The site on this archaeal DUF192 domain-containing protein posed a problem of mixed chemistry. A binder had to cover a spread of aromatic and aliphatic side chains while accommodating nearby lysines, an arginine and polar backbone groups, all costly to bury without a partner.

Target sequence: MIKNKTTNQLITTKVIRAKSFWRQGLGLMFHKRNNLIMHFKQTKTISLHNFFVFYPLEIIILNKYREVIEINPAFKPFTFYTAKNKGSYCIELGTIDATNKVSIGDVLEF

Starting minibinder, 72 residues: GLAHVQRMLKYVQDFLVQLEPEEAAGEVVAGADEDEGQSPEEIRRRFEAFKAFLADFRDVLKVLVAILEAQQ

Predicted complex (target, then binder):
């Protein structure tokens, strides 16, 4: 479950969690529409691929306090996205219009 | 385009290289199953399938790069 704690809005109930390096690389490859949380051991520059994901993803980058610091509303299949800000979490959302519920500076619960 | 495929190839090559110390350290199972009670054996099987897929994808990308370079 992902909830916007700042606005008290539910974003999604279904989410996969990836902590290991290889699961983060696998991501949502070959999945039907789904949602993913990546938790990184250290705050870092986050680089993503959308290989073998056949639908656009909405991306949220968060700091170690789970505050939203960057949003990409349209991460297209077979492309790359490198976040401008270092982050501790990355949320990939296959749910359409999920980032409509999120603004920079909001704190998320997950 | 050639530049995009080269970037994909580099990404896959770098990822496969970074996978080696994770595998050697036994980190394949750690933190892997967040939504399901998968056995260590199932997790290992999925990892090996994923690694094999990436190696094949790398090899396909190498061939594609060679084709696109020949067309320049």
């Amino acid at each position: 479950m992902i909830k916007n704690k700042t606005t008290n809005q539910l974003i999604t109930t279904k989410v996969i969690r990836a902590k290991s390096f290889w699961r983060q690389g696998l991501g949502l490859m070959f999945h039907k529409r789904n949602n993913l949380i990546m938790h990184f051991k250290q705050t870092k520059t986050i680089s993503l691929h959308n290989f073998f994901v056949f639908y656009p993803l909405e991306i949220i980058i968060l700091n170690k306090y789970r505050e939203v610091i960057e949003i990409n509303p349209a991460f297209k299949p077979f492309t790359f996205y490198t976040a401008k800000n270092k982050g501790s979490y990355c949320i990939e959302l296959g749910t359409i219009d999920a980032t409509n519920k999120v603004s920079i500076g909001d704190v998320l619960e997950f | 385009g050639l530049a995009h495929v080269q970037r994909m190839l580099k990404y896959v090559q770098d990822f496969l290289v970074q996978l080696e110390p994770e595998e050697a350290a036994g980190e394949v199972v750690a933190g892997a199953d967040e939504d399901e009670g998968q056995s260590p054996e199932e997790i290992r099987r999925r990892f090996e399938a994923f690694k094999a897929f990436l190696a094949d994808f790398r090899d396909v990308l190498k061939v594609l790069v060679a084709i696109l370079e020949a067309q320049q």

At the start, binder helix 1 lay across target Phe80, Phe51 and Phe21, helix 2 reached Trp22 and Lys41, and helix 3 covered Trp22, Leu26, Met29, Phe30 and Phe52. Every structure and binding effect described here was computed, not measured. Each design changed the binder and was compared with the template, the best design up to that point.

## Design 1

Entry Glu27→Asp: the predicted effect was unfavorable for binding. Binder Glu27 had formed a salt bridge with target Lys41. Aspartate keeps the charge but is one carbon shorter, so reach may have mattered, although the variant could not be placed reliably. The template stayed.

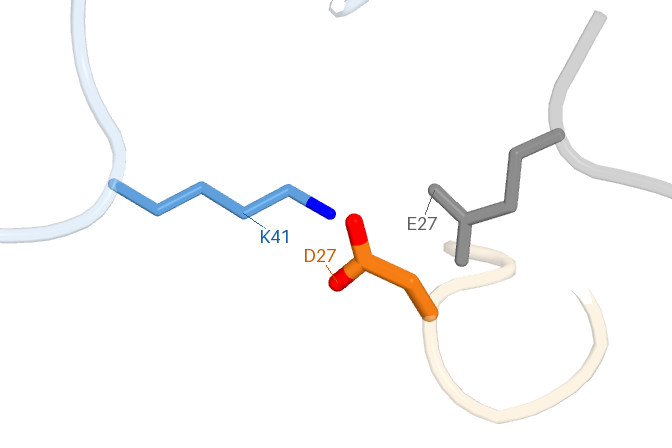
Glu27→Asp overlaid on the earlier pose near target Lys41, with the old side chain gray, the new one orange and target residues blue. Dashes in these pictures mark polar contacts in a single prediction; the text counts only contacts that most of the models share.

## Design 2

In the mutant Val12→Gln, Ile43→Val, Phe47→Met, Phe53→Leu, predicted binding was greatly diminished. Binder Phe47 had rested on target Trp22, and Phe53 on Met29, Phe30 and Phe52, while the other two made only glancing contact. Losing two rings was a plausible cause, but no dependable pose emerged.

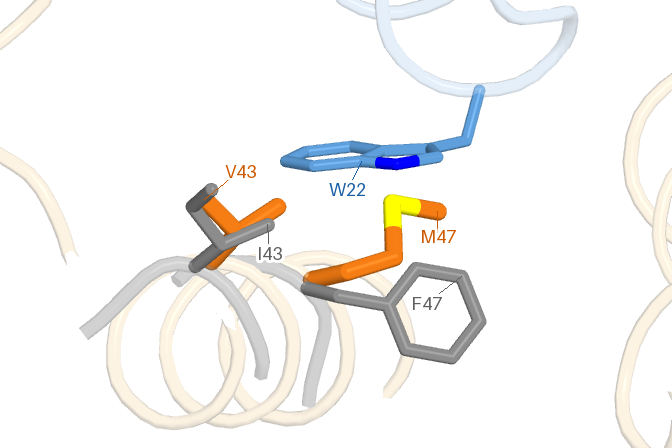
Phe47→Met and Ile43→Val overlaid on the earlier pose beside target Trp22.

## Design 3

What Arg7→His, Gln18→Arg and Glu36→Pro did to predicted binding was strengthen it. Binder positions 7 and 18 still met target Phe80 and Phe21, though Arg18 sat near the like-charged target Lys44. Position 36 stayed off the interface.

Elsewhere, binder Tyr11 gained a hydrogen bond to the backbone of target Ser47, and binder Asp35 a salt bridge with target Arg23. Proline may have steadied the loop carrying Asp35, but no change was isolated. All three entered the template.

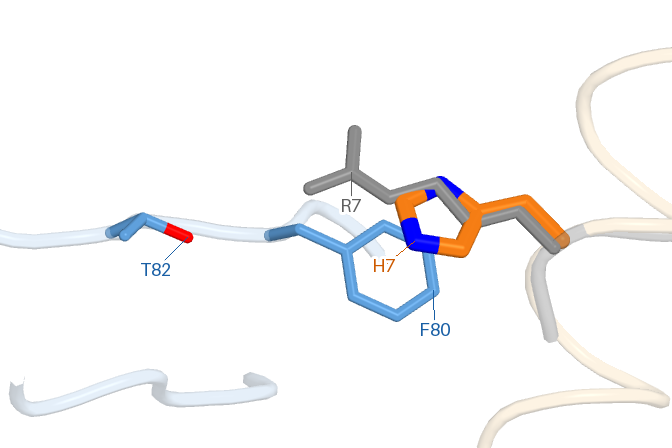
Arg7→His beside target Phe80 and Thr82.

## Design 4

Evaluated Tyr11→Ser, Phe15→Ser and Arg46→Glu. This binder was predicted to bind more weakly than the template. Ser11 lost the tyrosine's contacts with target Ser47, His49, Phe51 and Phe80, and Ser15 only grazed target Phe21. Glu46 removed a positive charge near target Arg23 and met Leu26. The binder shifted, and its His4 and His7 left target Phe80, perhaps because the serines gave helix 1 too little support.

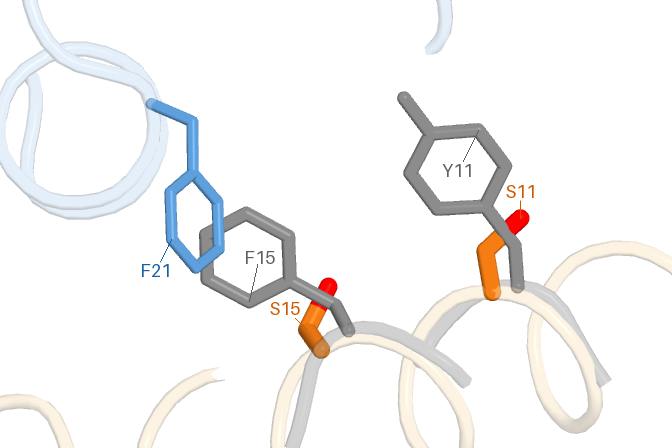
Tyr11→Ser and Phe15→Ser near target Phe21, with the old binder overlaid on the new pose.

## Design 5

Carrying Phe15→Met, the modelled complex appeared far less stable than the template. The ring had covered target Phe21 and Gly25, whereas the methionine variant had no trustworthy placement. The swap was costly in this sequence context, for reasons the contacts left open.

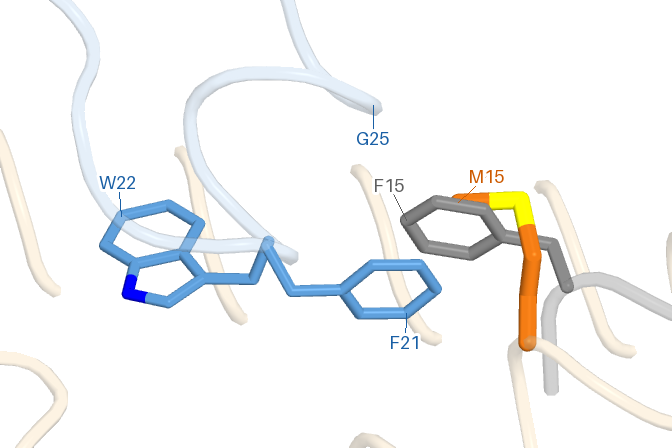
Phe15→Met beside target Phe21, Trp22 and Gly25.

## Design 6

Entry Arg46→Leu: the computed effect was unfavorable for binding. Leucine removed the like-charge pairing with target Arg23 and settled against Leu26 and Phe30. However, the pose moved, taking binder His4 and His7 off target Phe80 and breaking the His4 hydrogen bond to target Phe78. A local gain apparently cost more at a distant contact.

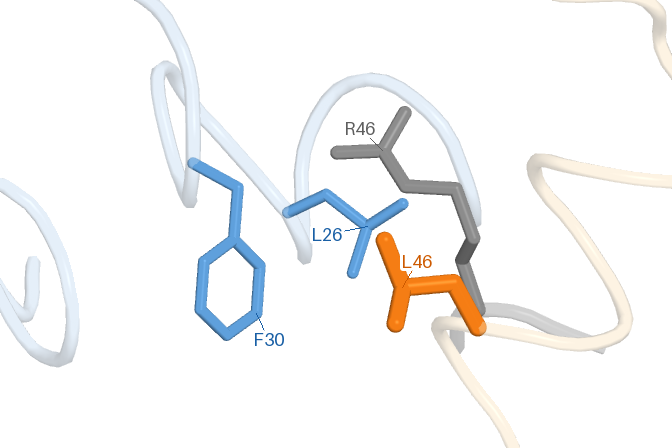
Arg46→Leu near target Leu26 and Phe30, with the old binder overlaid on the new pose.

## Design 7

In the mutant Phe15→Met, Pro21→Glu, Gly31→Ser, Glu48→Gln, predicted binding was enhanced. Met15 kept contact with target Phe21 but not Gly25, Ser31 brushed target Lys19, and binder positions 21 and 48 made no lasting contact. Binder Tyr11 added contact with target Leu48 and a hydrogen bond to the His49 backbone, while binder Val12 reached target Phe51.

Since Met15 alone had fared badly, its companions evidently mattered, possibly because replacing proline and glycine favors helices. All four were carried forward.

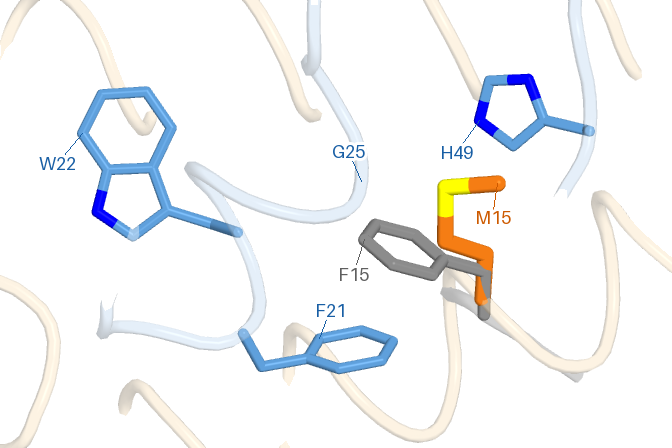
Phe15→Met among target Phe21, Trp22, Gly25 and His49.

## Design 8

Evaluated Tyr11→Val. This binder was expected to bind more weakly than the template. Valine still touched target Phe51 and Phe80, but lost Leu48 and the hydrogen bonds to the Ser47 and His49 backbone. Binder Met15 also slid off target Phe21. Hydrophobic contact alone seemed a poor substitute for tyrosine's reach and hydroxyl.

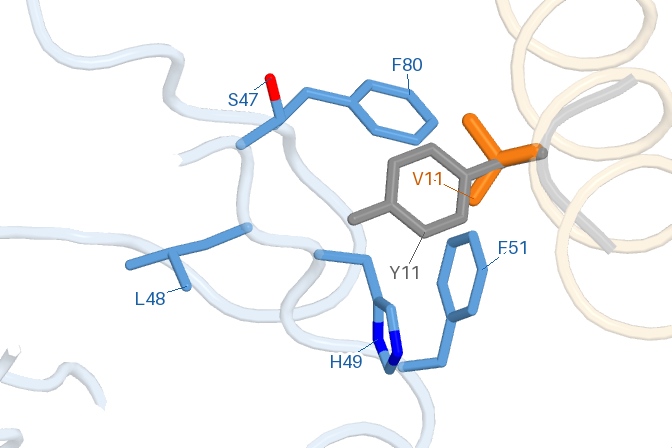
Tyr11→Val among target Ser47, Leu48, His49, Phe51 and Phe80.

## Design 9

What His4→Phe, Tyr11→Ile, Ala30→Trp and Asp35→Tyr did to predicted binding was weaken it greatly. Positions 4 and 11 kept hydrophobic contacts but lost their hydrogen bonds to the target backbone. Trp30 gave up alanine's contact with target Ser20, and Tyr35 lay against target Trp22 and Arg23 without the salt bridge. Extra nonpolar surface apparently did not repay the polar losses.

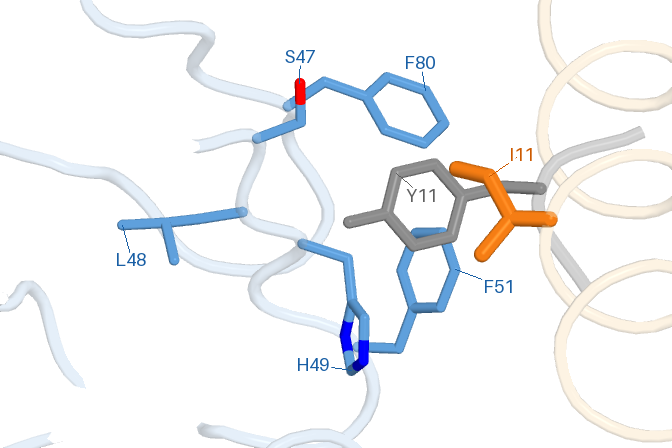
Tyr11→Ile among target Ser47, Leu48, His49, Phe51 and Phe80.

## Design 10

Evaluated Met8→Lys, Leu19→Asn and Ala30→Asp. Predicted binding was far weaker than the template's, with no reliable pose. Met8 had contacted target Phe51 and Phe80, Leu19 target Phe21 and Trp22, and Ala30 target Ser20. Charged or polar groups probably suited those aromatic surfaces poorly.

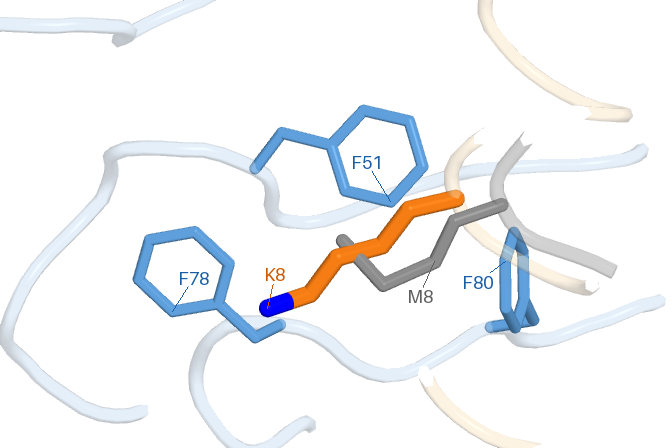
Met8→Lys overlaid on the earlier pose near target Phe51, Phe78 and Phe80.

## Design 11

Carrying Asp35→Ile, the modelled complex appeared about as stable as the template. The salt bridge with target Arg23 became a packing contact, and binder Glu34 let go of target Lys19. The bridge therefore seemed replaceable, but the template kept Asp35.

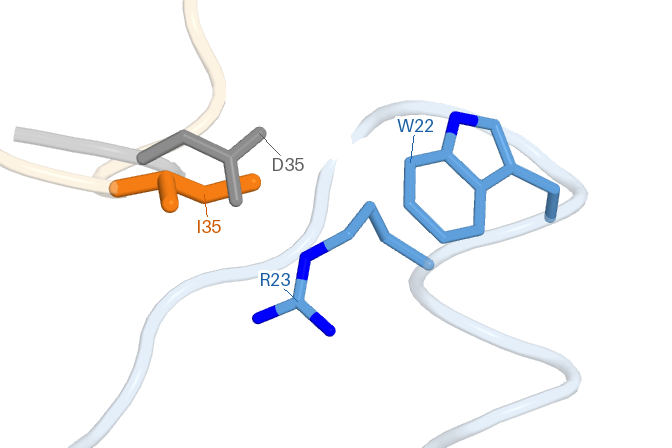
Asp35→Ile beside target Trp22 and Arg23.

## Design 12

Entry Ile43→Asn: the predicted effect was favorable for binding. Isoleucine had only skimmed target Trp22, whereas asparagine hydrogen-bonded to target Arg23. Binder Ser31 also gained a hydrogen bond to target Trp22, although binder Glu22 lost its bonds to the target backbone. An amide probably suited this polar edge better than a loosely engaged hydrocarbon. This became the template.

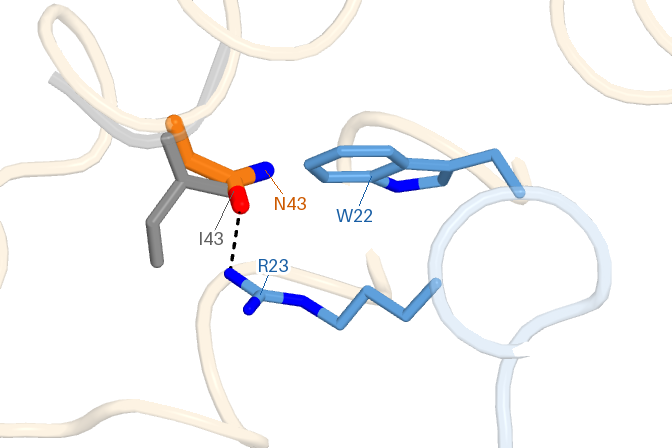
Ile43→Asn beside target Trp22 and Arg23.

## Design 13

What Arg18→Met did to predicted binding was leave it about as it was. Methionine kept the contact with target Phe21 and removed the charge near Lys44, while binder Glu22 regained its bonds to the target backbone. The repulsion was presumably mild, and Arg18 stayed.

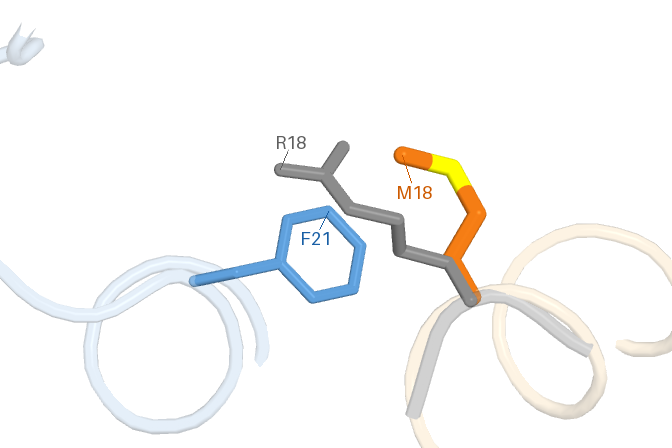
Arg18→Met beside target Phe21.

## Design 14

Evaluated His4→Phe, Arg18→Gln, Arg46→Met and Phe47→Tyr. This binder was computed to bind more weakly than the template. Two like-charge pairings disappeared, Gln18 still met target Phe21, and Met46 and Tyr47 lay against target Trp22. However, Phe4 lacked histidine's hydrogen bond to target Phe78, and binder Tyr11 and Val12 left target Phe51. Those losses may have outweighed the charge relief.

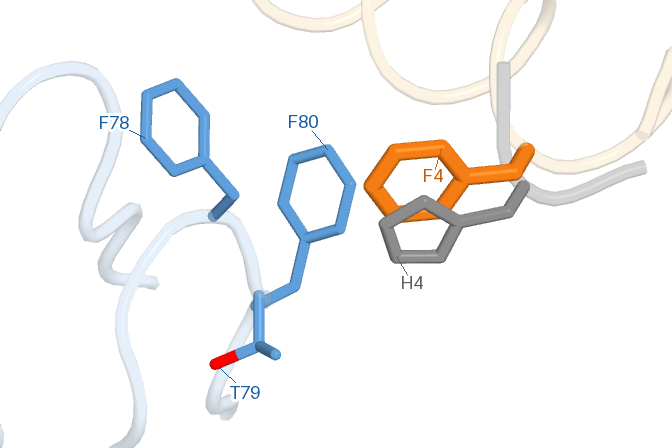
His4→Phe beside target Phe78, Thr79 and Phe80.

## Design 15

Carrying Tyr11→Glu, Leu19→Ile, Phe50→Asn and Phe57→Leu, the modelled complex appeared far less stable than the template and had no convincing arrangement. Besides Tyr11, the changes removed rings that had covered target Trp22, Gly25, Leu26 and Met29 (Phe50) and target Phe51 and Phe52 (Phe57), and reshaped position 19 beside target Phe21. Lost aromatic packing was a likely cause.

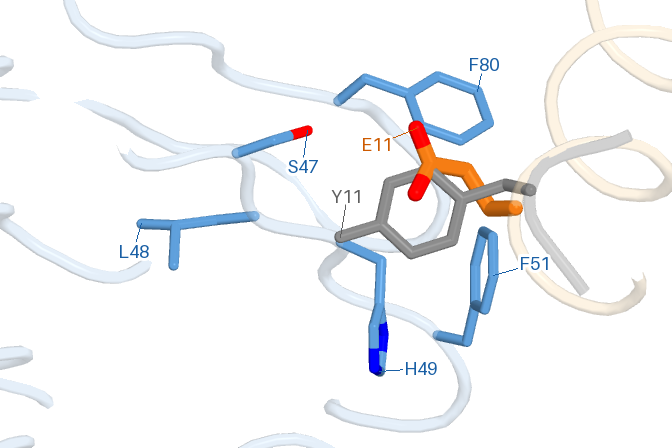
Tyr11→Glu overlaid on the earlier pose among target Ser47, Leu48, His49, Phe51 and Phe80.

## Design 16

Entry Glu22→Asp, Glu34→Asp, Phe57→His: the predicted effect was strongly unfavorable for binding. Glu22 had touched target Phe21, and Glu34 had hydrogen-bonded to target Lys19 and Ser20. The shorter acids may have fallen short, and histidine may have been too polar for target Phe51 and Phe52. No reliable pose was available to check either idea.

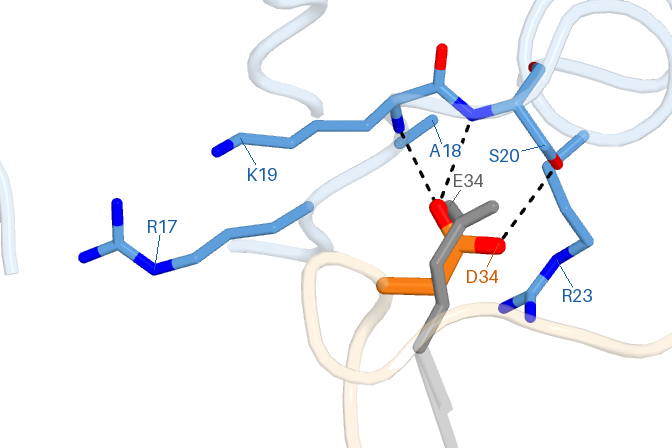
Glu34→Asp near target Lys19, Ser20 and Arg23.

## Design 17

In the mutant His7→Arg, Arg18→Gln, Ser31→Gly, Asn43→Ile, predicted binding was sharply diminished. All four restored starting residues. Positions 7 and 18 kept their aromatic partners, but positions 31 and 43 lost their hydrogen bonds to target Trp22 and Arg23, and binder Glu34 lost one to target Ser20. This suggested that the polar network mattered as a group.

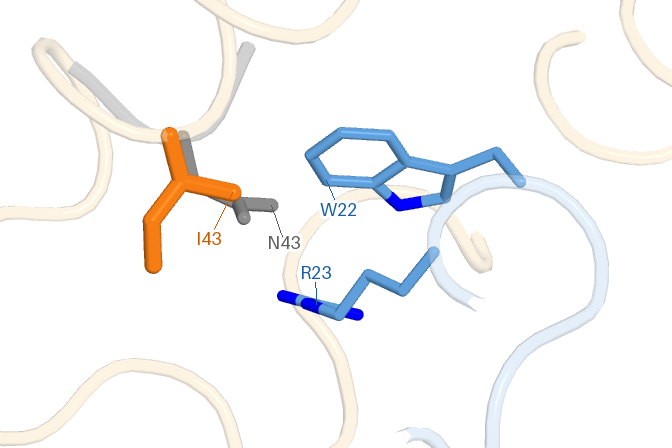
Asn43→Ile beside target Trp22 and Arg23.

## Design 18

What Glu34→Phe, Asp35→Met, Gln38→Val and Phe53→Tyr did to predicted binding was weaken it severely, leaving the pose uncertain. Asp35 and Gln38 had only brushed target Arg23 in this template. Likelier costs were the loss of Glu34's hydrogen bonds and a new hydroxyl facing target Met29, Phe30 and Phe52.

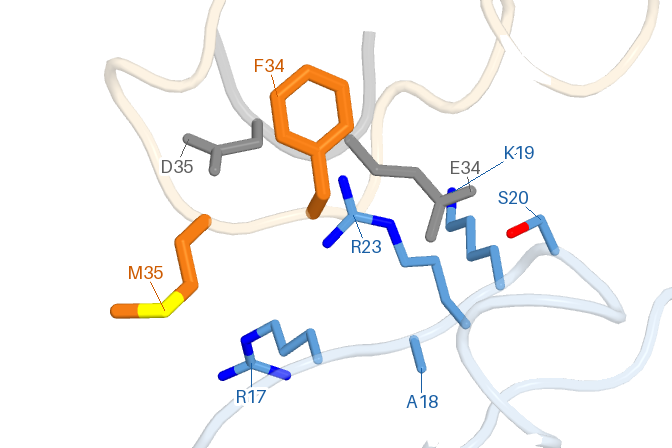
Glu34→Phe and Asp35→Met near target Lys19, Ser20 and Arg23.

## Design 19

Evaluated His4→Trp, Met15→Tyr, Glu34→Leu and Phe50→Lys. This binder was predicted to bind far more weakly than the template and could not be positioned with confidence. The changes replaced hydrogen-bonding residues at 4 and 34, added bulk beside target Phe21 and His49, and put a charge where a ring had covered target Leu26 and Met29. Any of these could have contributed.

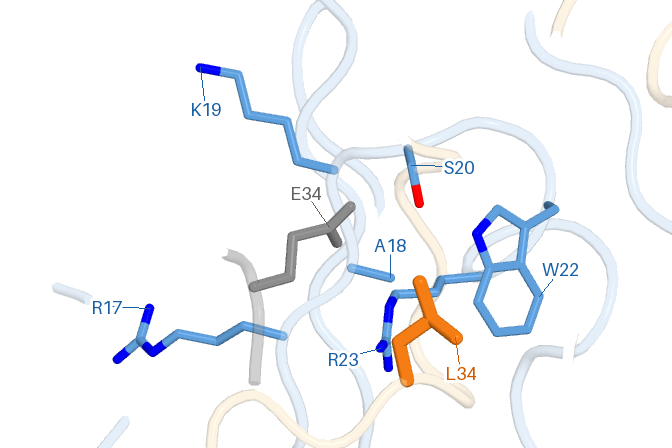
Glu34→Leu overlaid on the earlier pose near target Lys19, Ser20, Trp22 and Arg23.

## What the predictions favored

Design 12 was the best overall, with a confidently modelled interface and far better predicted binding than the start. It carried Arg7→His, Phe15→Met, Gln18→Arg, Pro21→Glu, Gly31→Ser, Glu36→Pro, Ile43→Asn and Glu48→Gln.

Final sequence: GLAHVQHMLKYVQDMLVRLEEEEAAGEVVASADEDPGQSPEENRRRFQAFKAFLADFRDVLKVLVAILEAQQ

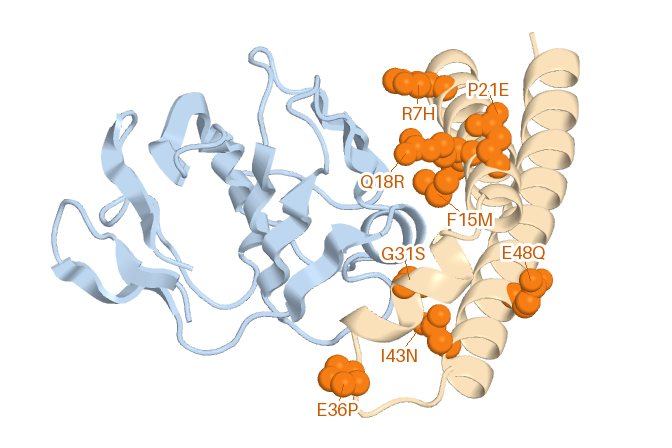
The whole final complex, with the target pale blue, the binder pale orange and side chains that differ from the start as orange spheres.

The predictions favored a broad hydrophobic face. Binder Met8, Val12, Met15 and Leu19 on helix 1 met target Phe80, Phe51, Phe21 and Trp22, while phenylalanines at binder positions 47, 50, 53 and 57 covered the surface from target Trp22 to Phe52. Most evidence for these positions came from combined changes.

They also favored polar groups with the reach to find a partner. Single changes supported tyrosine at 11 for the backbone of target Ser47 and His49, glutamate at 27 for target Lys41, and asparagine at 43 for target Arg23. Grouped changes pointed to the hydrogen bonds of binder His4, Ser31 and Glu34. Positions 18 and 35 each tolerated a nonpolar replacement.

The changes to avoid, by these predictions, were shortening the contacting glutamates, putting small polar or charged residues into the hydrophobic face, and trading hydrogen bonds for bulk. Removing a nearby like charge was no guarantee of improvement, since every design that replaced binder Arg46 fared worse.